Mutating a nanobody against the molybdopterin synthase sulfur carrier subunit

The target is the sulfur carrier subunit of molybdopterin synthase from Pseudomonadota, a small protein that supplies sulfur for making the molybdenum cofactor.

Target sequence: MNITVRYFASIREAMGTSSESLTTMATTVGALREELMARSEAAANALAHGKAVRMALNQEMCQGDAALKAGDEVAFFPPVTGG

The binder is a nanobody (VHH) of 126 residues, starting from this sequence: QVQLVESGGGLVQPGGSLRLSCAASGFSIADYEAKAMGWFRQAPGQGLEAVAAIILELNIKYYADSVKGRFTISRDNSKNTLYLQMNSLRAEDTAVYYCAALFSDVFDPDGNFDYWGQGTLVTVSS

Backbone model:
Amino acid sequence: MNITVRYFASIREAMGTSSESLTTMATTVGALREELMARSEAAANALAHGKAVRMALNQEMCQGDAALKAGDEVAFFPPVTGG
Amino acid sequence: QVQLVESGGGLVQPGGSLRLSCAASGFSIADYEAKAMGWFRQAPGQGLEAVAAIILELNIKYYADSVKGRFTISRDNSKNTLYLQMNSLRAEDTAVYYCAALFSDVFDPDGNFDYWGQGTLVTVSS
Repeated sequence: MNITVRYFASIREAMGTSSESLTTMATTVGALREELMARSEAAANALAHGKAVRMALNQEMCQGDAALKAGDEVAFFPPVTGG
Repeated sequence: QVQLVESGGGLVQPGGSLRLSCAASGFSIADYEAKAMGWFRQAPGQGLEAVAAIILELNIKYYADSVKGRFTISRDNSKNTLYLQMNSLRAEDTAVYYCAALFSDVFDPDGNFDYWGQGTLVTVSS
């Protein structure tokens, strides 16, 4: 399925981009997070389970068990309000 | 001089809808002077419960599990106003609803907000 991923604040800086489109076999937000962590050391460090990483699905905060469908937008961000 | 004024509360039957408004003054929603805004509620004899919030710059929304799919938070930057659309109302939704604003960079939907309105009563009763 095709999805869009957005990265904010320190996660954006670590990933080197604010967004990307990707094709994934992941069916949940948590599975997608694992897939991204496997792509590079920078992603593994930024999205590590020991870090306070928040997730949103289509601009609504969610947990890792939230189901994905084609065209969805997923966001990863630290517990900050912006800037 | 930050002020939040809620309106739109009232008596409604179960299954009905209401839209709450929170008119903000003393700061600009559009300029992200407040970092987040939210709705809290307090039922008689109960503690304060976070209902919904929005991280304004990120446009990311939070909803309590008890209201997901029924309530929608939104804002109108041109009117400097926050809204809560409440659909499929239940007796358990009866409470005083408060608008709140957060100016801190650290967001916790259940955390302390800096400024609060006076509240608007919502009664869901047959």

The site on the target combines strand residues F8, R54, A56, A75 and F77 with two loop segments, Q59 to M61 and the C-terminal tail from P79 to G83. Numbering runs sequentially along each chain and follows no antibody scheme. Every structure and binding outcome here is a computed prediction, not a measurement.

In the starting model, the binder's CDR2 lays L58 against target F8 and F77, and I60 against target A56, Q59, M61 and F77. Binder K61 forms main-chain hydrogen bonds with target Q59 and M61, and framework residue Y63 rests on target E60. Binder K35, I55, S104, D105 and F107 gather around target T81, with F107 also hydrogen bonding to target R54. Each variant is made from, and compared with, the working design, meaning the best sequence up to that point.

1. Variant N59F, assessed against the target, shows a predicted loss in affinity. Binder N59 lies in CDR2 and only grazes target Q59. With phenylalanine there, the binder cannot be placed on the target with confidence. So faint an original contact does not explain the loss, though the asparagine may matter to the shape of the loop. The starting sequence remains the working design.

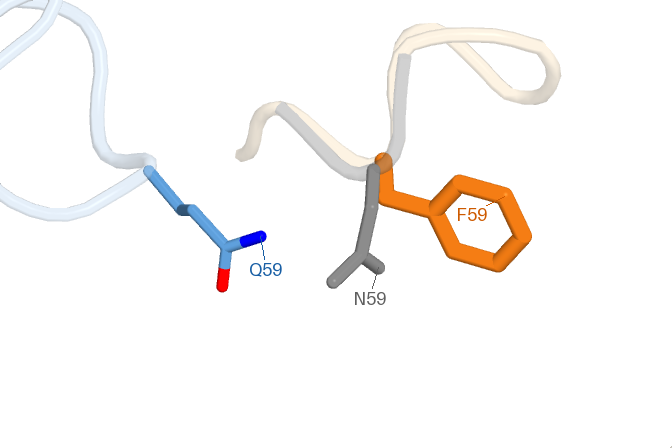
N59F is shown near target Q59, with the old side chain in gray, the new one in orange and the target residue in blue. These views use one predicted model apiece and draw its polar contacts as dashes; a bond that most other predictions lack is treated as absent in the text.

2. Under the K35L variant, interaction with the target is predicted to be disfavoured. The lysine, in CDR1, leans on target T81, whereas the shorter leucine finds no consistent partner. Binder I55 also loses its packing against that threonine, and binder D105 loses a hydrogen bond to it. The lysine's reach may help hold the target's tail where other residues can meet it. K35 stays.

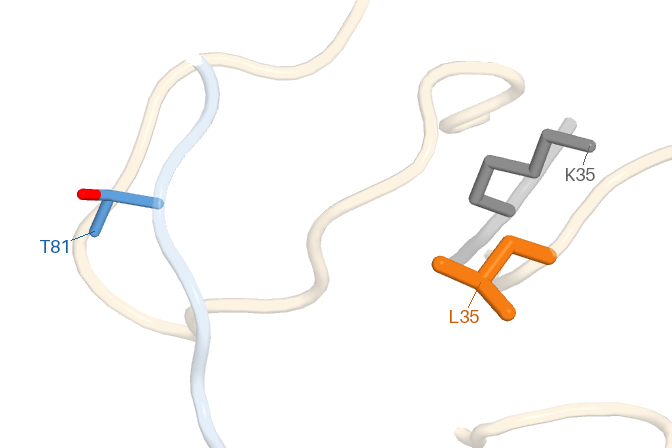
A close-up of K35L with target T81.

3. Set against the working design, D108Y is predicted to be about equivalent. The aspartate, in CDR3, makes only marginal contact with target R54, while the tyrosine lies against both R54 and P79. An aromatic ring is a reasonable partner for arginine and proline, but added contact need not bring a net benefit. The mutation is not carried forward.

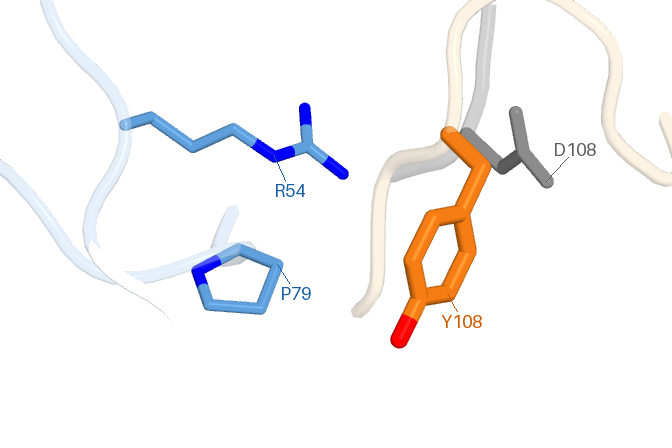
D108Y, drawn with target R54 and P79.

4. With D108N, predicted binding comes out stronger than for the working design. Asparagine is nearly the size of aspartate but carries no charge, and it turns the glancing contact with target R54 into a hydrogen bond. An acid might seem the natural partner for arginine, yet the aspartate forms no salt bridge in the model. The neutral amide may be better positioned, or cheaper to withdraw from water. D108N joins the working design.

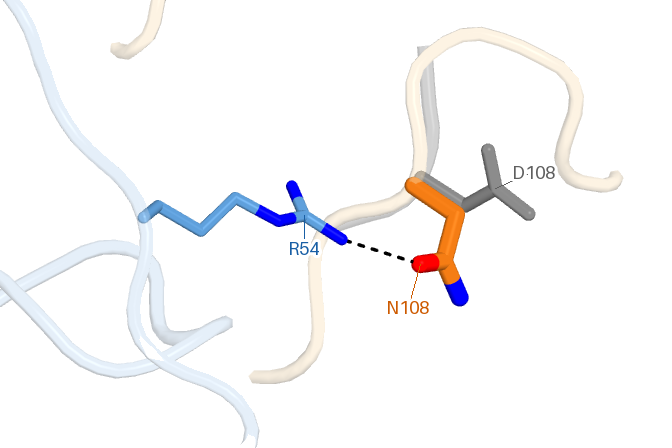
D108N, drawn with target R54.

5. Consider F107V, which is predicted to worsen binding greatly. In CDR3, F107 hydrogen bonds through its backbone to target R54 and rests against target T81. Valine exchanges these contacts for a main-chain bond to target P79. Binder I55 gains contact with target F77, but target T81 loses its packing with binder K35 and a hydrogen bond with binder D105. Removing the ring seems to unsettle the arrangement around the tail, and F107 is retained.

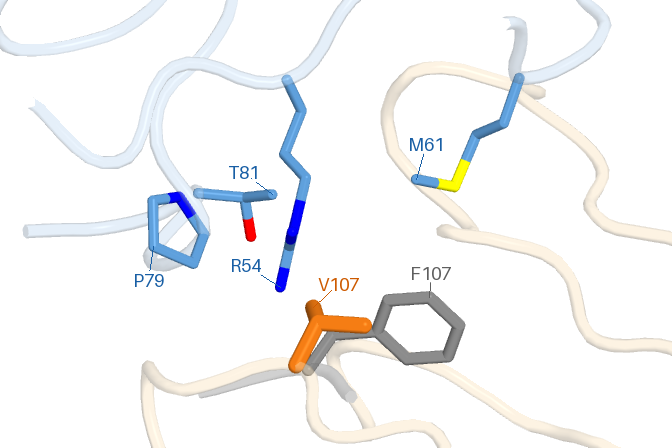
F107V among target R54, M61, P79 and T81.

6. Variant L58M brings a predicted gain in affinity. In the current working design, this CDR2 leucine touches target F8, T81 and G82. Methionine keeps F8 and T81 and trades G82 for F77, so it meets both target phenylalanines. Its flexible, unbranched chain and polarizable sulfur suit aromatic surfaces, which plausibly accounts for the gain. The working design becomes L58M/D108N.

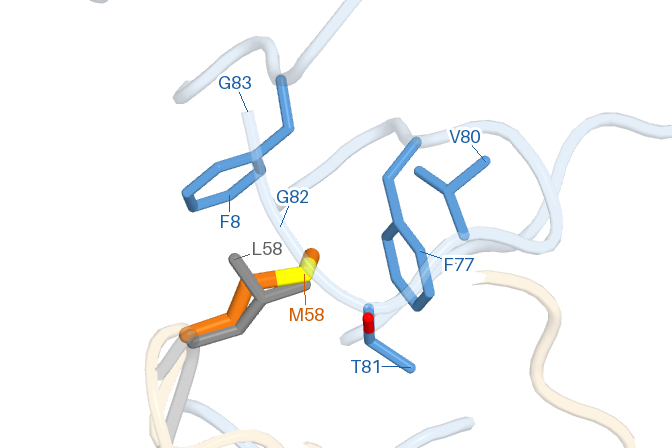
L58M with target F8, F77 and tail residues V80 to G83.

7. Under the M58E variant, interaction with the target is expected to be strongly disfavoured. Where methionine sits against target F8, F77 and T81, glutamate leaves the complex without a reliable modelled arrangement. The side chains are similar in length, so the likely problem is pressing a charged group, which prefers water, against a largely nonpolar patch. M58 stays.

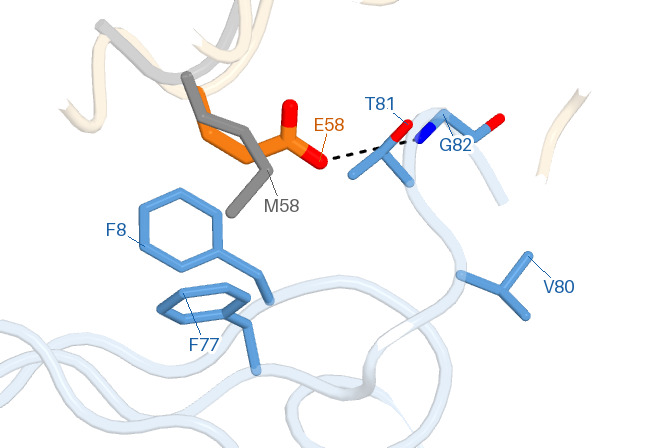
M58E with target F8, F77, V80, T81 and G82.

8. Compared with the working design, F107W is predicted to bind less well. In this background, binder F107 uses its backbone to hydrogen bond with target R54 and P79. Tryptophan keeps the P79 bond, loses the R54 bond and presses against target M61 and T81. Binder M58 also gains contact with target V80, and binder P109 with target M61. The extra packing apparently fails to repay the lost bond or the cost of fitting a larger ring, and the mutation is dropped.

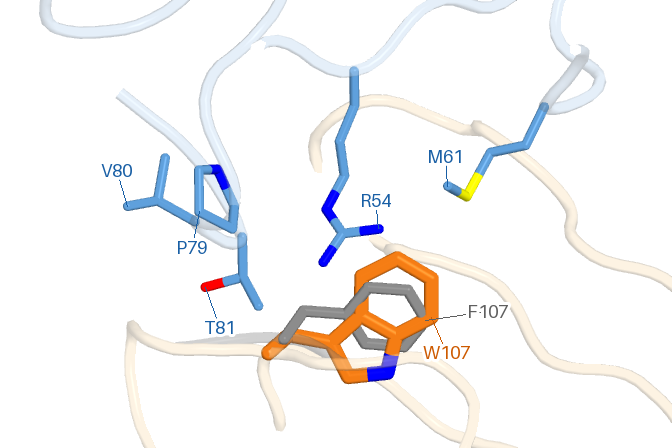
F107W among target R54, M61, P79, V80 and T81.

9. With S104M, computed binding comes out weaker than for the working design. This CDR3 serine hydrogen bonds to target T81 in the starting model but by now has no stable target contact, and methionine merely brushes T81. The contacts do not explain the loss, although a small polar residue may suit the loop itself. S104 is kept.

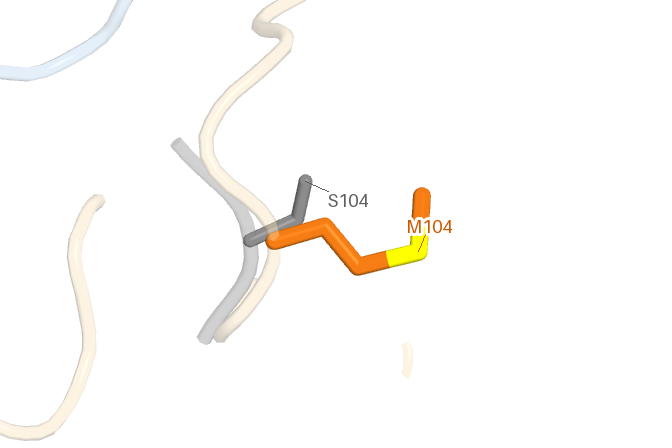
A close-up of S104M, with no target residue near enough to be drawn.

10. Consider M58N, which is expected to weaken binding sharply. Once the methionine that covers target F8, F77 and T81 is replaced, the model gives no trustworthy placement of the binder. Asparagine is neutral, so charge cannot be the only hazard at this position. Taken with M58E, the result suggests that the aromatic patch needs a nonpolar partner. The working design is unchanged.

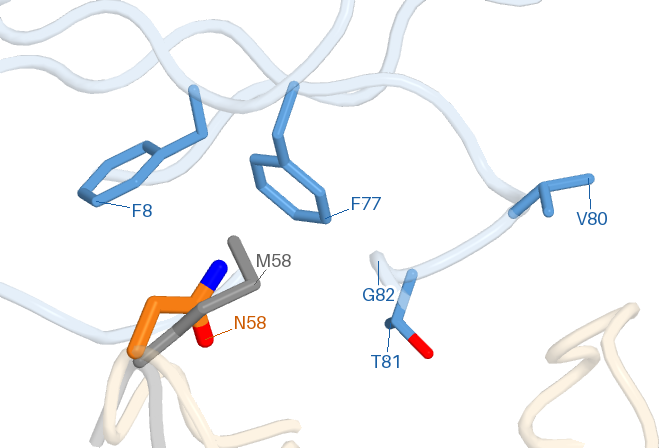
M58N with target F8, F77, V80, T81 and G82.

11. Variant F107E shows a large predicted loss in affinity. The backbone hydrogen bonds to target R54 and P79 disappear, and glutamate only skims those residues and T81. Binder I55 picks up target V80, but binder D105 loses its main-chain bond to target T81. The nearby arginine does not rescue the acid, perhaps because the phenyl ring is needed to seat this stretch of CDR3. F107 stays.

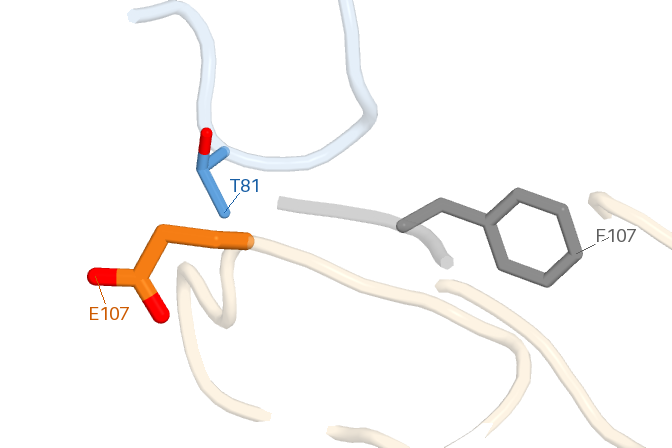
F107E with target T81, the old binder laid onto the new pose.

12. Under the F107I variant, interaction with the target is predicted to be heavily disfavoured. Isoleucine preserves the main-chain bond to target P79 and touches target T81, but the bond to target R54 is gone and the binder shifts on the target. Like valine, isoleucine is hydrophobic and branches close to the backbone. Their shared outcome suggests that this position depends on the flat shape of phenylalanine as well as its nonpolar character. The mutation is set aside.

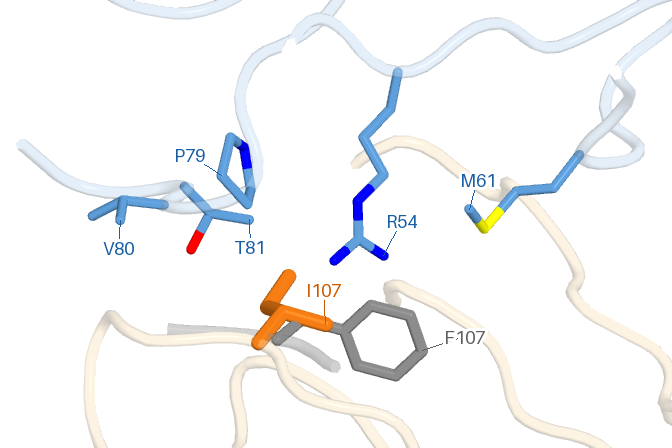
F107I among target R54, M61, P79, V80 and T81.

13. Relative to the working design, N59L is computed to be worse. Leucine, like the asparagine it replaces, scarcely reaches target Q59, so the contacts offer no explanation. Both hydrophobic replacements at this CDR2 position fare poorly, which would fit a role for asparagine in forming a turn or facing solvent. N59 is retained.

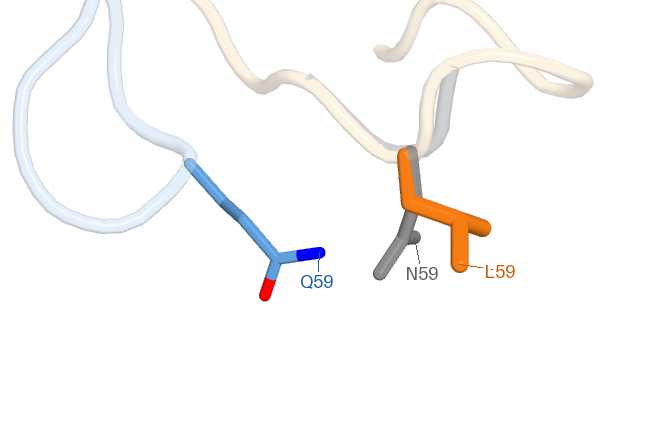
A close-up of N59L with target Q59.

14. With D105L, modelled binding comes out weaker than for the working design. This CDR3 aspartate pairs backbone to backbone with target T81 and makes a further hydrogen bond to it. Leucine keeps the backbone pairing, gives up the other bond and lies against target G82 and G83. Glycines offer little nonpolar surface, so the exchange is probably a poor one. The mutation is not adopted.

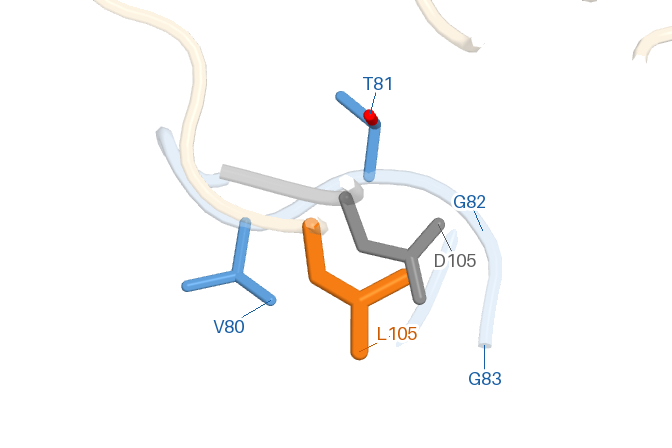
D105L beside target V80, T81, G82 and G83.

15. Consider M58I, which is predicted to worsen binding. Isoleucine still meets target F8 and F77 but lacks methionine's contact with target T81. The loss is milder than with glutamate or asparagine, consistent with a preference for nonpolar residues here. Methionine's length and flexibility may let it span the aromatic patch and the tail better than either isoleucine or leucine. M58 stays.

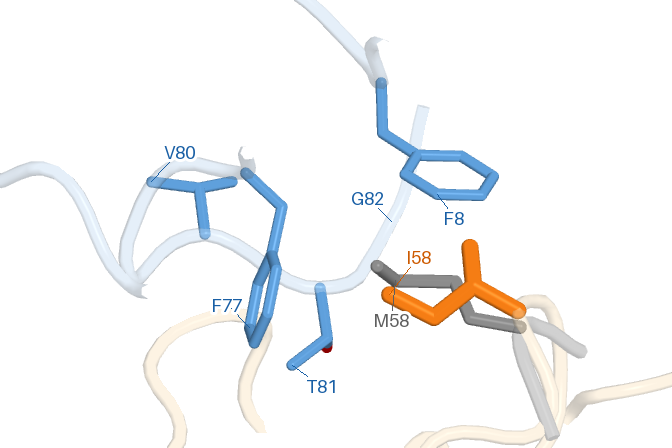
M58I with target F8, F77, V80, T81 and G82.

16. Variant D105G gives a predicted gain in affinity. The aspartate's hydrogen bonds to target T81 give way to a main-chain bond between the glycine and target G82. Binder K35 gains packing against G82 as well, and binder I55 and M58 both reach target V80. Having no side chain, glycine may provide the room and backbone freedom for the tail to settle differently, which leucine would not. D105G is carried forward.

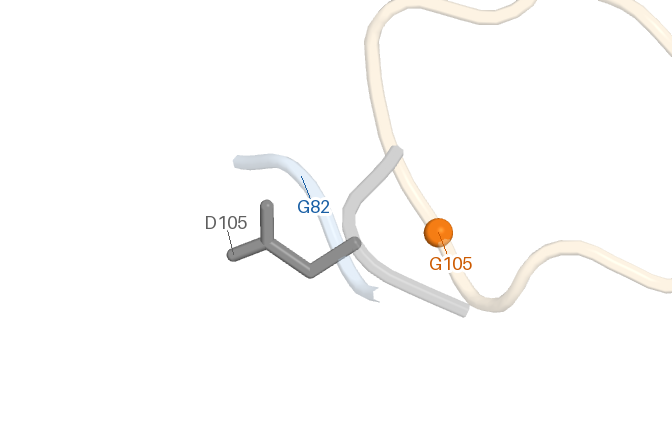
D105G with target G82, the old binder laid onto the new pose.

The best design overall is L58M/D105G/D108N. It is predicted to bind far better than the starting nanobody, and its interface is modelled with confidence.

Final sequence: QVQLVESGGGLVQPGGSLRLSCAASGFSIADYEAKAMGWFRQAPGQGLEAVAAIILEMNIKYYADSVKGRFTISRDNSKNTLYLQMNSLRAEDTAVYYCAALFSGVFNPDGNFDYWGQGTLVTVSS

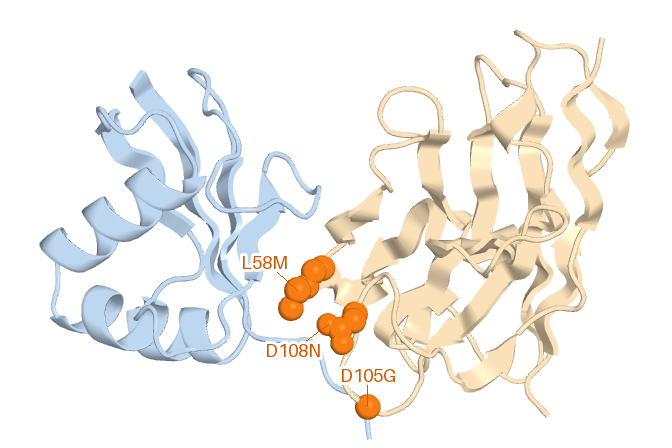
The whole final complex, with the target in pale blue, the binder in pale orange and the side chains that differ from the start as orange spheres.

Against this target, the predictions favour a binder that covers the aromatic patch with nonpolar side chains and holds the loops through backbone hydrogen bonds. In CDR2, flexible M58 lies on target F8, F77 and V80, supported by I55 on target F77 and V80 and by I60 on target A56 and F77. Binder K61 pairs with the backbone of target Q59 and M61, while Y63 rests on target E60. Of these binder positions only 58 is varied, so the roles of the others are inferred from contacts alone.

Along the target's tail, the predictions favour a long lysine at binder position 35 and a glycine at 105, both meeting target G82. Phenylalanine is preferred at 107, where it finally contacts target M61 and V80 and bonds to the V80 backbone. Nearby, binder V106 touches target T81 and binder P109 touches target M61. A neutral amide is favoured at 108, although its hydrogen bond to target R54 is not among the final model's contacts.

The changes to avoid most, by these predictions, are polar or acidic residues at 58 and branched aliphatic or acidic residues at 107. Smaller predicted losses follow isoleucine at 58, tryptophan at 107 and the hydrophobic replacements tried at 35, 59, 104 and 105. At this site, the models appear to reward a well-fitting side chain and room for the target's tail more than added bulk.